The target is a HEAT repeat domain-containing protein from Actinomycetes: MASKFERAMRLMRKHDPQLQEDGYHLLLPHAAEHLPELIDAYEAETEDPGLKGWLLELIEVARAEDS

The starting antibody Fv, numbered sequentially along VH and along VL: VH: QVQLPESGPRLVKPSETLSLTCSVSGESITNRYYIWTWIRQHPGKGLEWIGNIFTRRFPYYSPSLKTRLTISIDTSKNQFYLRLNSATAADTAVYYCARVRRPGFVYGNDIDGIDVWGQGTTVTVSS VL: DIVMTQSPLSLPVTPGEPASISCRSSQSLVDFNDDSRLDWYLQKPGQSPQLLIYLASNRYSGVPDRFSGSGSGTYFTLKISRVEAEDVGVYYCMQTGRMPRTFGQGTKVEIK

Folding the sequences together gives this model.
């Protein structure tokens, strides 16, 4: 089954600003539970600086929620 | 209660920079479920979306303005800004700052739209 | 850019009567979640715009139930079941399905 992480990443990897924003907001309430996957995707992304920025934002949310 | 007063010079000379400030009160500008937006309305005409910004990393500008436009956030002042370089008479308009609420499923609410608007400030570009 | 076309551009109304405004988009506004990314706003004379309807058919908090939105894809309708004097102003549709966000031209509603 596709996780919320996998569904959001399908949107964000379409390289469309609106779809990247949509994927971000879909995953935002679940960021903490997907922190390892977010870090892996962030480190693996070498072609799309925008996507890398969206992933960093989610990682920051996930880490803030651990407090 | 959330309020979005706009401020800045009301008269701008041609070729100079149009600069406006939106001061956000009643909530934090860093709330990740909100997108901060500028919209303008030319005299006697309809609304034009100018651009928005989210989290300082994601400004997005109307293609017709993007070569002249900067939108930025200062989180320490709880403000966001509009800068439009090389102003012309065509930039004369009422400028609104606004808040877009995105569906983040916070508290079970799925509102999606521009739910808070500033009162608007008139900027005239004239010699 | 998605072009939003409203009809009519001017709508004189009699209080107590229904009114209907249409909005057509040059491309489908259906998103990944099968929602149509279309809002309706009212700008009353001398005021900032206010949100009425989002995602084509959802009334924003505090909006009277005489306002309803319908439609999907490329054609949308705002209906006022019984127009009241306070409903005068300019109505705009706006799409949020693609960047840049774009408004319709506006429909001016006034008492005849």
């Amino acid at each position: 089954m596709a996780s919320k992480f996998e569904r959001a990443m399908r949107l964000m990897r379409k390289h469309d600003p609106q779809l990247q924003e949509d994927g971000y907001h879909l995953l935002l309430p679940h960021a903490a539970e997907h922190l390892p996957e977010l870090i892996d995707a962030y480190e693996a992304e070498t072609e799309d600086p925008g996507l890398k920025g969206w992933l960093l934002e989610l990682i920051e949310v996930a880490r803030a929620e651990d407090s | 209660q959330v309020q979005l007063p706009e401020s800045g010079p009301r008269l701008v000379k041609p070729s100079e920079t149009l600069s406006l400030t939106c001061s956000v009160s009643g909530e934090s500008i860093t709330n990740r479920y909100y997108i901060w937006t500028w919209i303008r309305q030319h005299p006697g005409k309809g609304l034009e979306w100018i651009g928005n910004i989210f989290t300082r990393r994601f400004p997005y500008y109307s293609p017709s303005l993007k070569t002249r436009l900067t939108i930025s956030i200062d989180t320490s002042k709880n403000q966001f800004y509009l800068r439009l370089n090389s102003a012309t008479a065509a930039d004369t308009a009422v400028y609104y700052c606004a808040r877009v609420r995105r569906p983040g499923f916070v508290y079970g609410n799925d509102i999606d739209g521009i739910d808070v608007w500033g009162q608007g400030t008139t900027v005239t570009v004239s010699s | 850019d998605i072009v939003m076309t409203q009809s009519p551009l001017s709508l004189p109304v009699t209080p107590g009567e229904p009114a209907s405004i249409s909005c057509r988009s040059s491309q489908s506004l259906v998103d990944f979640n099968d929602d149509s990314r279309l809002d309706w706003y009212l700008q009353k004379p001398g005021q900032s715009p206010q949100l009425l309807i989002y995602l084509a058919s959802n009334r924003y908090s505090g909006v009277p139930d005489r306002f309803s939105g319908s439609g999907s894809g490329t054609y949308f309708t705002l209906k006022i079941s019984r127009v009241e004097a306070e409903d005068v102003g300019v109505y705009y549709c706006m799409q949020t399905g693609r960047m840049p966000r774009t408004f319709g031209q506006g429909t001016k509603v006034e008492i005849k």

All structures here, and all verdicts on whether binding rises, falls or holds, are computed rather than measured.

What happens with R to L at VH position 32 and G to K at VL position 97?

Result: Computed binding goes down, and the starting design remains the running best. VH R32, in CDR-H1, lies against target L28 and V61 and forms a salt bridge with target E57, which leucine cannot form. VL G97, in CDR-L3, only grazes target Q18, and lysine adds bulk and charge there. The variant has no reliable pose, so its own contacts are unknown.

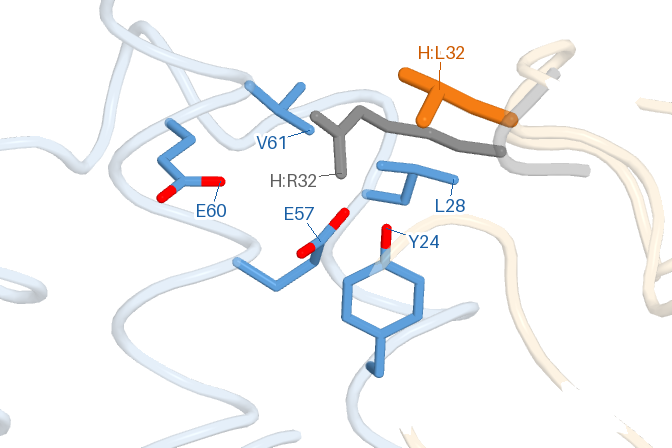
R to L at VH 32, overlaid on the earlier pose, with the old side chain gray, the new one orange and target Y24, L28, E57, E60 and V61 blue. Here and below, any dashes link polar atoms that lie close in one sampled model; the discussion ignores those that don't recur across predictions.

How does the design respond to T to E at VH position 55 with F to I at VL position 32?

Result: Computed binding falls steeply, and the variant cannot be placed with confidence. VH T55, in CDR-H2, rests against target E57, so glutamate may bring two negative charges together. VL F32, in CDR-L1, covers target L11, D22 and L26, a patch that the smaller isoleucine may fail to span.

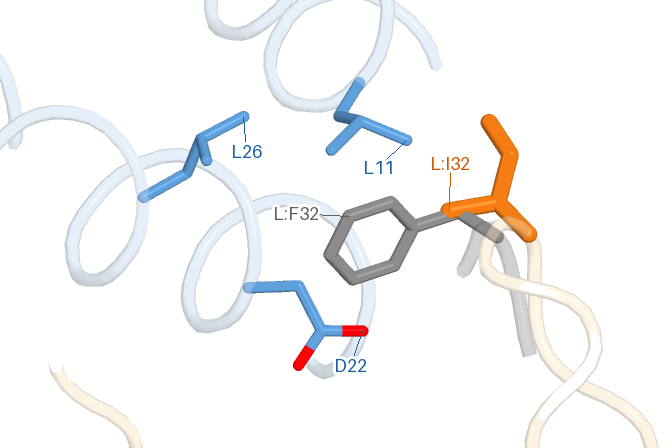
F to I at VL 32, overlaid on the earlier pose beside target L11, D22 and L26.

What follows from I to L at VH position 35 and F to Y at VH position 58?

Result: There is a large drop in computed binding. In the running best, VH I35 of CDR-H1 touches target E21, and VH F58 of CDR-H2 sits on target G53 and W54. Moving a methyl branch and adding a hydroxyl are modest changes, and without a dependable new pose the contacts do not explain so large a loss.

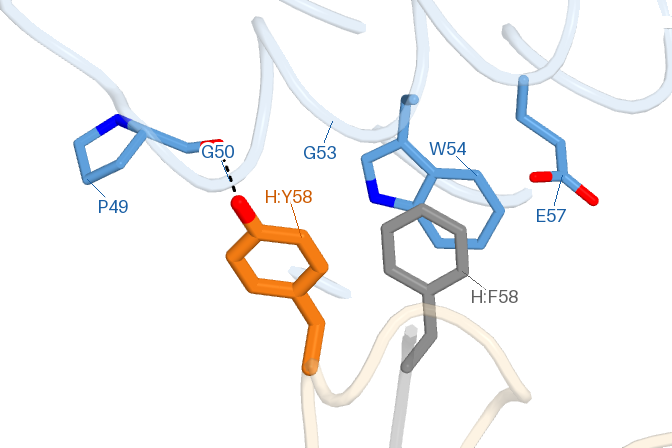
F to Y at VH 58, with target P49, G50, G53, W54 and E57.

What is the effect of Y to F at VH position 33 together with F to L at VL position 32?

Result: Computed binding goes far down, with no trustworthy pose. VH Y33, in CDR-H1, leans on target L28 and loses only its hydroxyl. VL F32 loses the ring that meets target L11, D22 and L26. Both aliphatic replacements of that ring have now accompanied large losses, which suggests that its shape matters, although neither is tested alone.

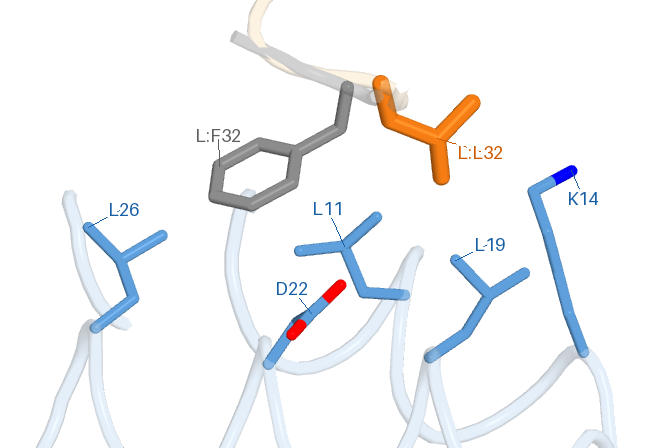
F to L at VL 32, set on the earlier pose near target L11, K14, L19, D22 and L26.

How does a variant fare with R to K at VH position 32 and R to Y at VL position 101?

Result: Its computed binding goes down, and its placement is uncertain. Lysine keeps the charge of VH R32 but may reach target E57 less easily. VL R101, in CDR-L3, hydrogen-bonds to target Q18 and forms a salt bridge with target E21. Tyrosine can donate a hydrogen bond but offers no positive charge.

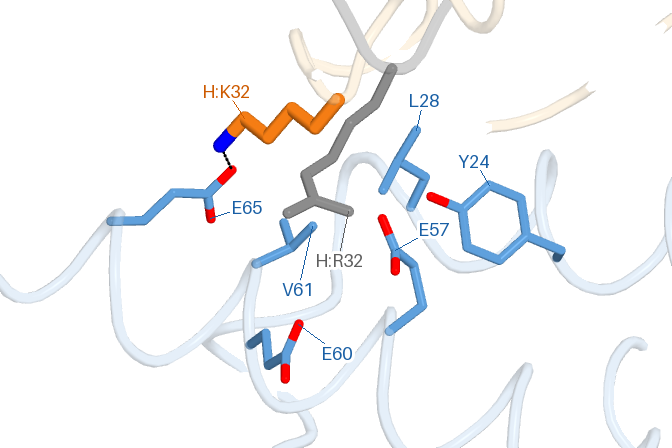
R to K at VH 32, among target Y24, L28, E57, E60, V61 and E65.

What comes of R to I at VH position 57 and F to M at VH position 58?

Result: The pair lowers computed binding. VH R57, in CDR-H2, forms salt bridges with target E57 and E60, neither of which isoleucine can keep. Methionine replaces the ring on target G53 and W54 with a flexible nonpolar chain. No clear pose emerges, and this variant cannot separate the two effects.

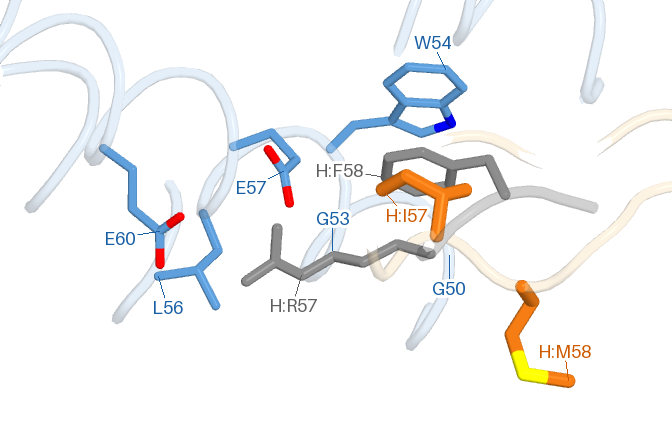
R to I at VH 57 and F to M at VH 58, with target G50, G53, W54, L56, E57 and E60.

What do I to V at VH position 35 and R to S at VH position 102 do?

Result: They send computed binding sharply down and leave the pose unresolved. VH R102, in CDR-H3, pairs with the charges of target E21 and D22 and lies against target H25. Serine is short and neutral, and valine trims the VH I35 side chain that also touches target E21. Both mutations may therefore loosen the modelled hold on one acidic patch.

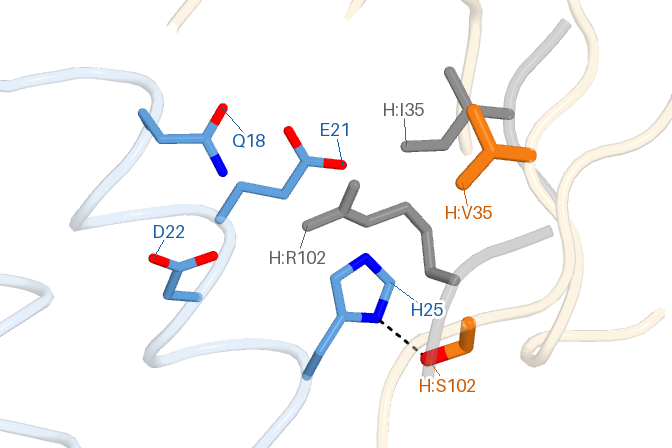
R to S at VH 102 and I to V at VH 35, with target Q18, E21, D22 and H25.

What if F to Y at VH position 58 is paired with T to S at VL position 96?

Result: Computed binding declines. VL T96, in CDR-L3, makes only marginal contact with target Q18. Tyrosine at VH 58 has now appeared in two losing variants, so its hydroxyl may be poorly accommodated near target G53 and W54, though there is no firm pose to confirm this.

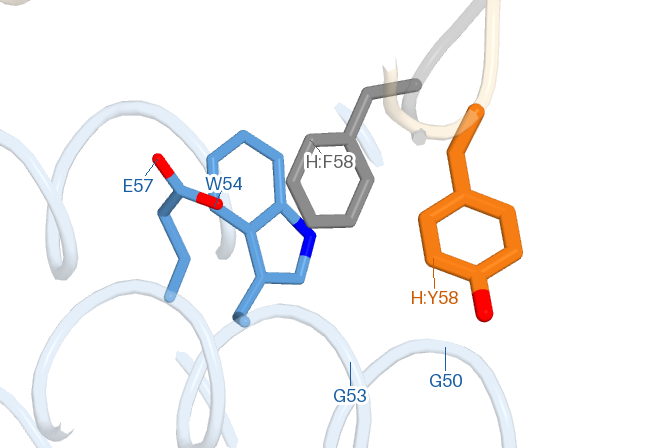
F to Y at VH 58, superimposed on the earlier pose by target G50, G53, W54 and E57.

Where do I to L at VH position 35 and F to R at VH position 58 lead?

Result: Computed binding goes down a long way, and the new contacts cannot be assigned. Arginine brings a charge to the nonpolar surface of target G53 and W54, a plausible mismatch. Leucine may also reshape the contact with target E21, so neither mutation can take the blame alone.

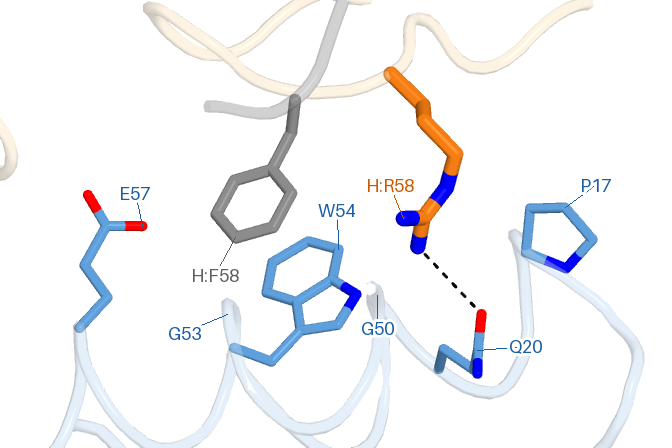
F to R at VH 58, with target P17, Q20, G50, G53, W54 and E57.

How do Y to N at VH position 33 and R to Y at VL position 101 affect the design?

Result: The loss in computed binding is large, and the pose is in doubt. Small, polar asparagine is probably a poor substitute for a ring against target L28. Tyrosine again removes the charge that VL R101 presents to target E21.

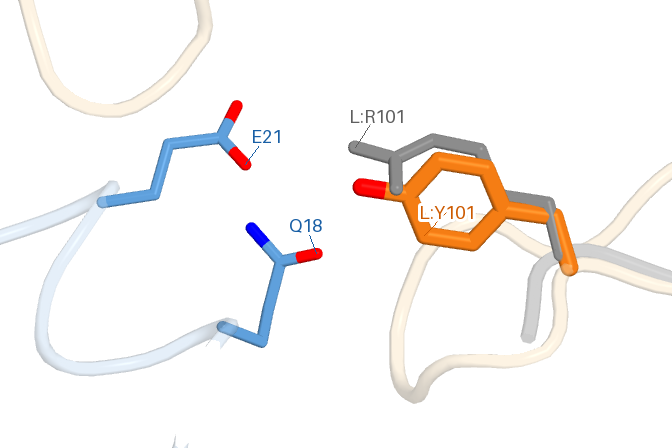
R to Y at VL 101, overlaid on the earlier pose next to target Q18 and E21.

What happens with R to A at VH position 56 and R to L at VH position 102?

Result: Computed binding drops heavily, with no convincing pose. VH R56, in CDR-H2, has no persistent target contact, whereas VH R102 engages target E21, D22 and H25. Losing the latter's salt bridges is the likelier cause, although removing two positive charges may also weaken the general attraction to this acidic face.

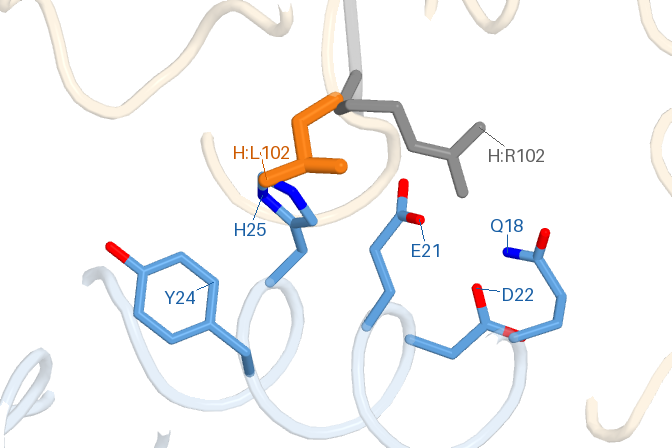
R to L at VH 102, set on the earlier pose with target Q18, E21, D22, Y24 and H25.

What is the outcome of F to G at VH position 58 with R to N at VL position 37?

Result: Computed binding stays about level, and the running best is unchanged. Glycine gives up the VH F58 contacts with target G53 and W54. In CDR-L1, the salt bridge from VL R37 to target D22 gives way to a hydrogen bond from VL N37 to target K14. The antibody adopts a different pose, however, so this does not show that either old residue is dispensable in the original one.

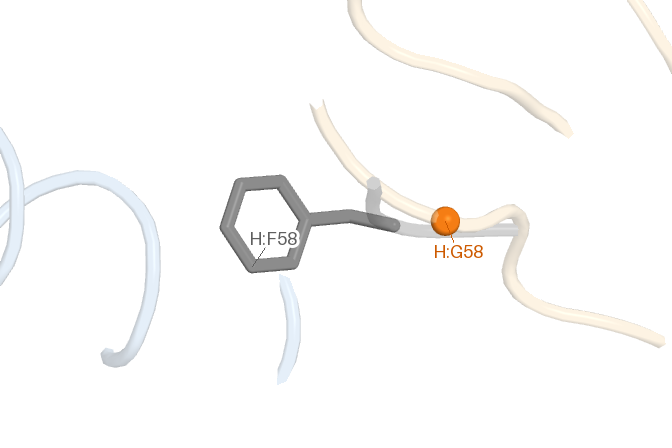
F to G at VH 58, with the old binder overlaid on the new pose and no target residue near enough to draw.

What follows when Y to N at VH position 60 joins R to S at VH position 102?

Result: Computed binding goes down, so the starting design is still the running best. VH Y60, in CDR-H2, rests on target P17, and asparagine offers much less surface to that proline ring. Serine again cannot supply the salt bridges from VH R102 to target E21 and D22. The pose is uncertain, but every variant lacking this arginine has lost ground, which suggests that it anchors the interface.

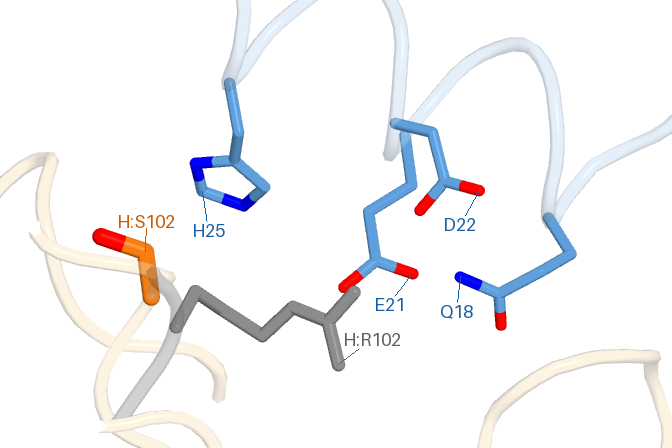
R to S at VH 102, with target Q18, E21, D22 and H25.

How does the design respond to P to G at VH position 103 and M to Y at VL position 99?

Result: Computed binding goes up by a large margin, and this variant becomes the running best. VL M99, in CDR-L3, only brushes target Q18 and E21. Tyrosine there packs against target P17, Q18 and E21 and hydrogen-bonds to that glutamate, a good use of a broad ring with a polar tip. In CDR-H3, VH P103 grazes target H25, while glycine makes no lasting contact. The new contacts point to the tyrosine, but glycine may help by letting its loop relax, and the two are not tested apart.

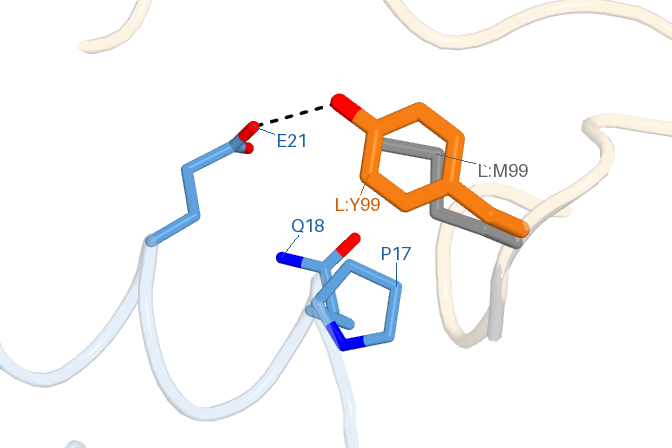
M to Y at VL 99, with target P17, Q18 and E21.

What comes of I to L at VH position 35 and F to M at VH position 58?

Result: Computed binding goes up, and both mutations join VH G103 and VL Y99 in the running best. VH M58 keeps the contacts with target G53 and W54 and also reaches target G50, perhaps because a flexible chain follows this glycine-bearing helix surface better than a rigid ring. VH I35 by now only skims target E21, and leucine lightly touches both target E21 and H25. Nearby, VH F54 gains a contact with target E57. Each mutation has appeared in a losing variant, so their effects probably depend on the accompanying mutation or on the design that receives them.

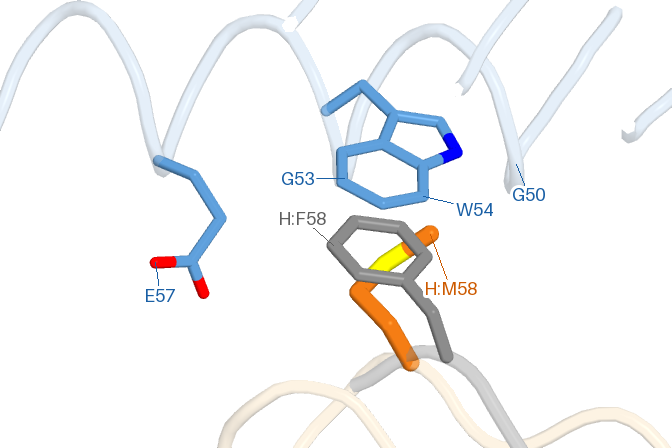
F to M at VH 58, with target G50, G53, W54 and E57.

What is the effect of F to R at VL position 32 with R to M at VL position 37?

Result: Computed binding falls far below that of the running best, and no reliable pose is found. Arginine puts a charge where VL F32 covers target L11 and L26 along with D22, while methionine cannot keep the salt bridge from VL R37 to target D22. The loop retains its net charge, so the placement of its charged and nonpolar groups seems to be what matters.

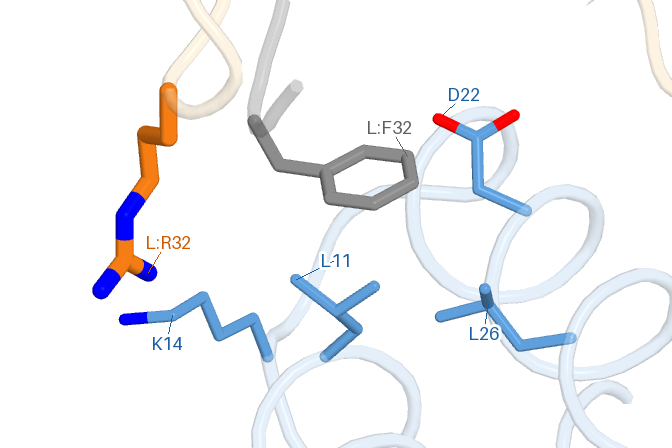
F to R at VL 32, overlaid on the earlier pose beside target L11, K14, D22 and L26.

How does a variant fare with R to G at VH position 57 and Y to F at VH position 60?

Result: Its computed binding goes down, and neither mutation is kept. Glycine loses the salt bridges from VH R57 to target E57 and E60, along with the packing against target L56 and E57. VH F60 still rests on target P17, which makes the missing arginine the likelier cause. Elsewhere, VH R56 picks up a salt bridge with target E57 and VH R32 gains a backbone hydrogen bond to target Y24, but VH T55 no longer packs against target E57, nor VL Y99 against target E21.

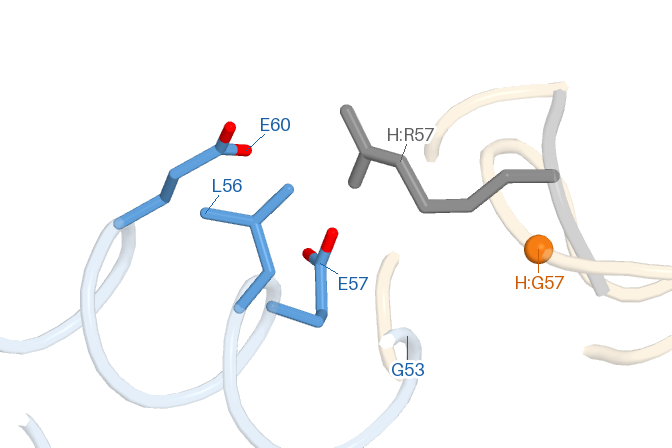
R to G at VH 57, with target G53, L56, E57 and E60.

The best design overall carries I to L at VH position 35, F to M at VH position 58, P to G at VH position 103 and M to Y at VL position 99. Its computed binding is far above that of the start, and its interface is predicted with moderate confidence.

Its sequence is: VH: QVQLPESGPRLVKPSETLSLTCSVSGESITNRYYLWTWIRQHPGKGLEWIGNIFTRRMPYYSPSLKTRLTISIDTSKNQFYLRLNSATAADTAVYYCARVRRGGFVYGNDIDGIDVWGQGTTVTVSS VL: DIVMTQSPLSLPVTPGEPASISCRSSQSLVDFNDDSRLDWYLQKPGQSPQLLIYLASNRYSGVPDRFSGSGSGTYFTLKISRVEAEDVGVYYCMQTGRYPRTFGQGTKVEIK

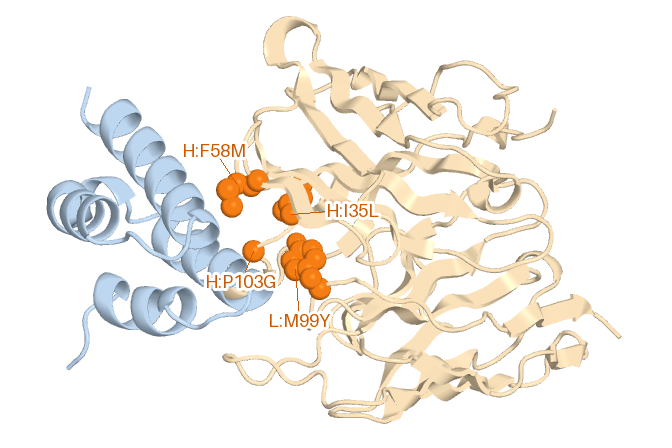
The whole final complex, with the target pale blue, the binder pale orange and the side chains that differ from the start as orange spheres.

Against this target, the predictions favor a binder that sets arginines against two acidic patches. VH R102, VL R37 and VL R101 serve target E21 and D22, while VH R57 bridges target E57 and E60, helped by a hydrogen bond from the small, neutral VH T55 to target E57.

Around those charges, they favor aromatic and nonpolar side chains: VL F32 on target L11 and L26, VH Y33 on target L28, VH F54 on target Y24 and W54, and a ring at VH 60 on target P17. The long side chain of VH R32 lies on target L28 and V61, and VH F105, V106 and Y107, which no variant changes, cover target D22, H25, L26 and P29. The gains come with a tyrosine at VL 99 that both packs and hydrogen-bonds at target E21, paired with glycine at VH 103, and with a flexible methionine at VH 58 over target G50, G53 and W54, paired with leucine at VH 35.

The predictions argue against removing the salt-bridging arginines, replacing the ring at VL 32, placing an acid at VH 55, or putting tyrosine or arginine at VH 58. Because every variant carries two mutations, each of these preferences is an inference, firmest where several variants agree, as at VH 102 and VL 32.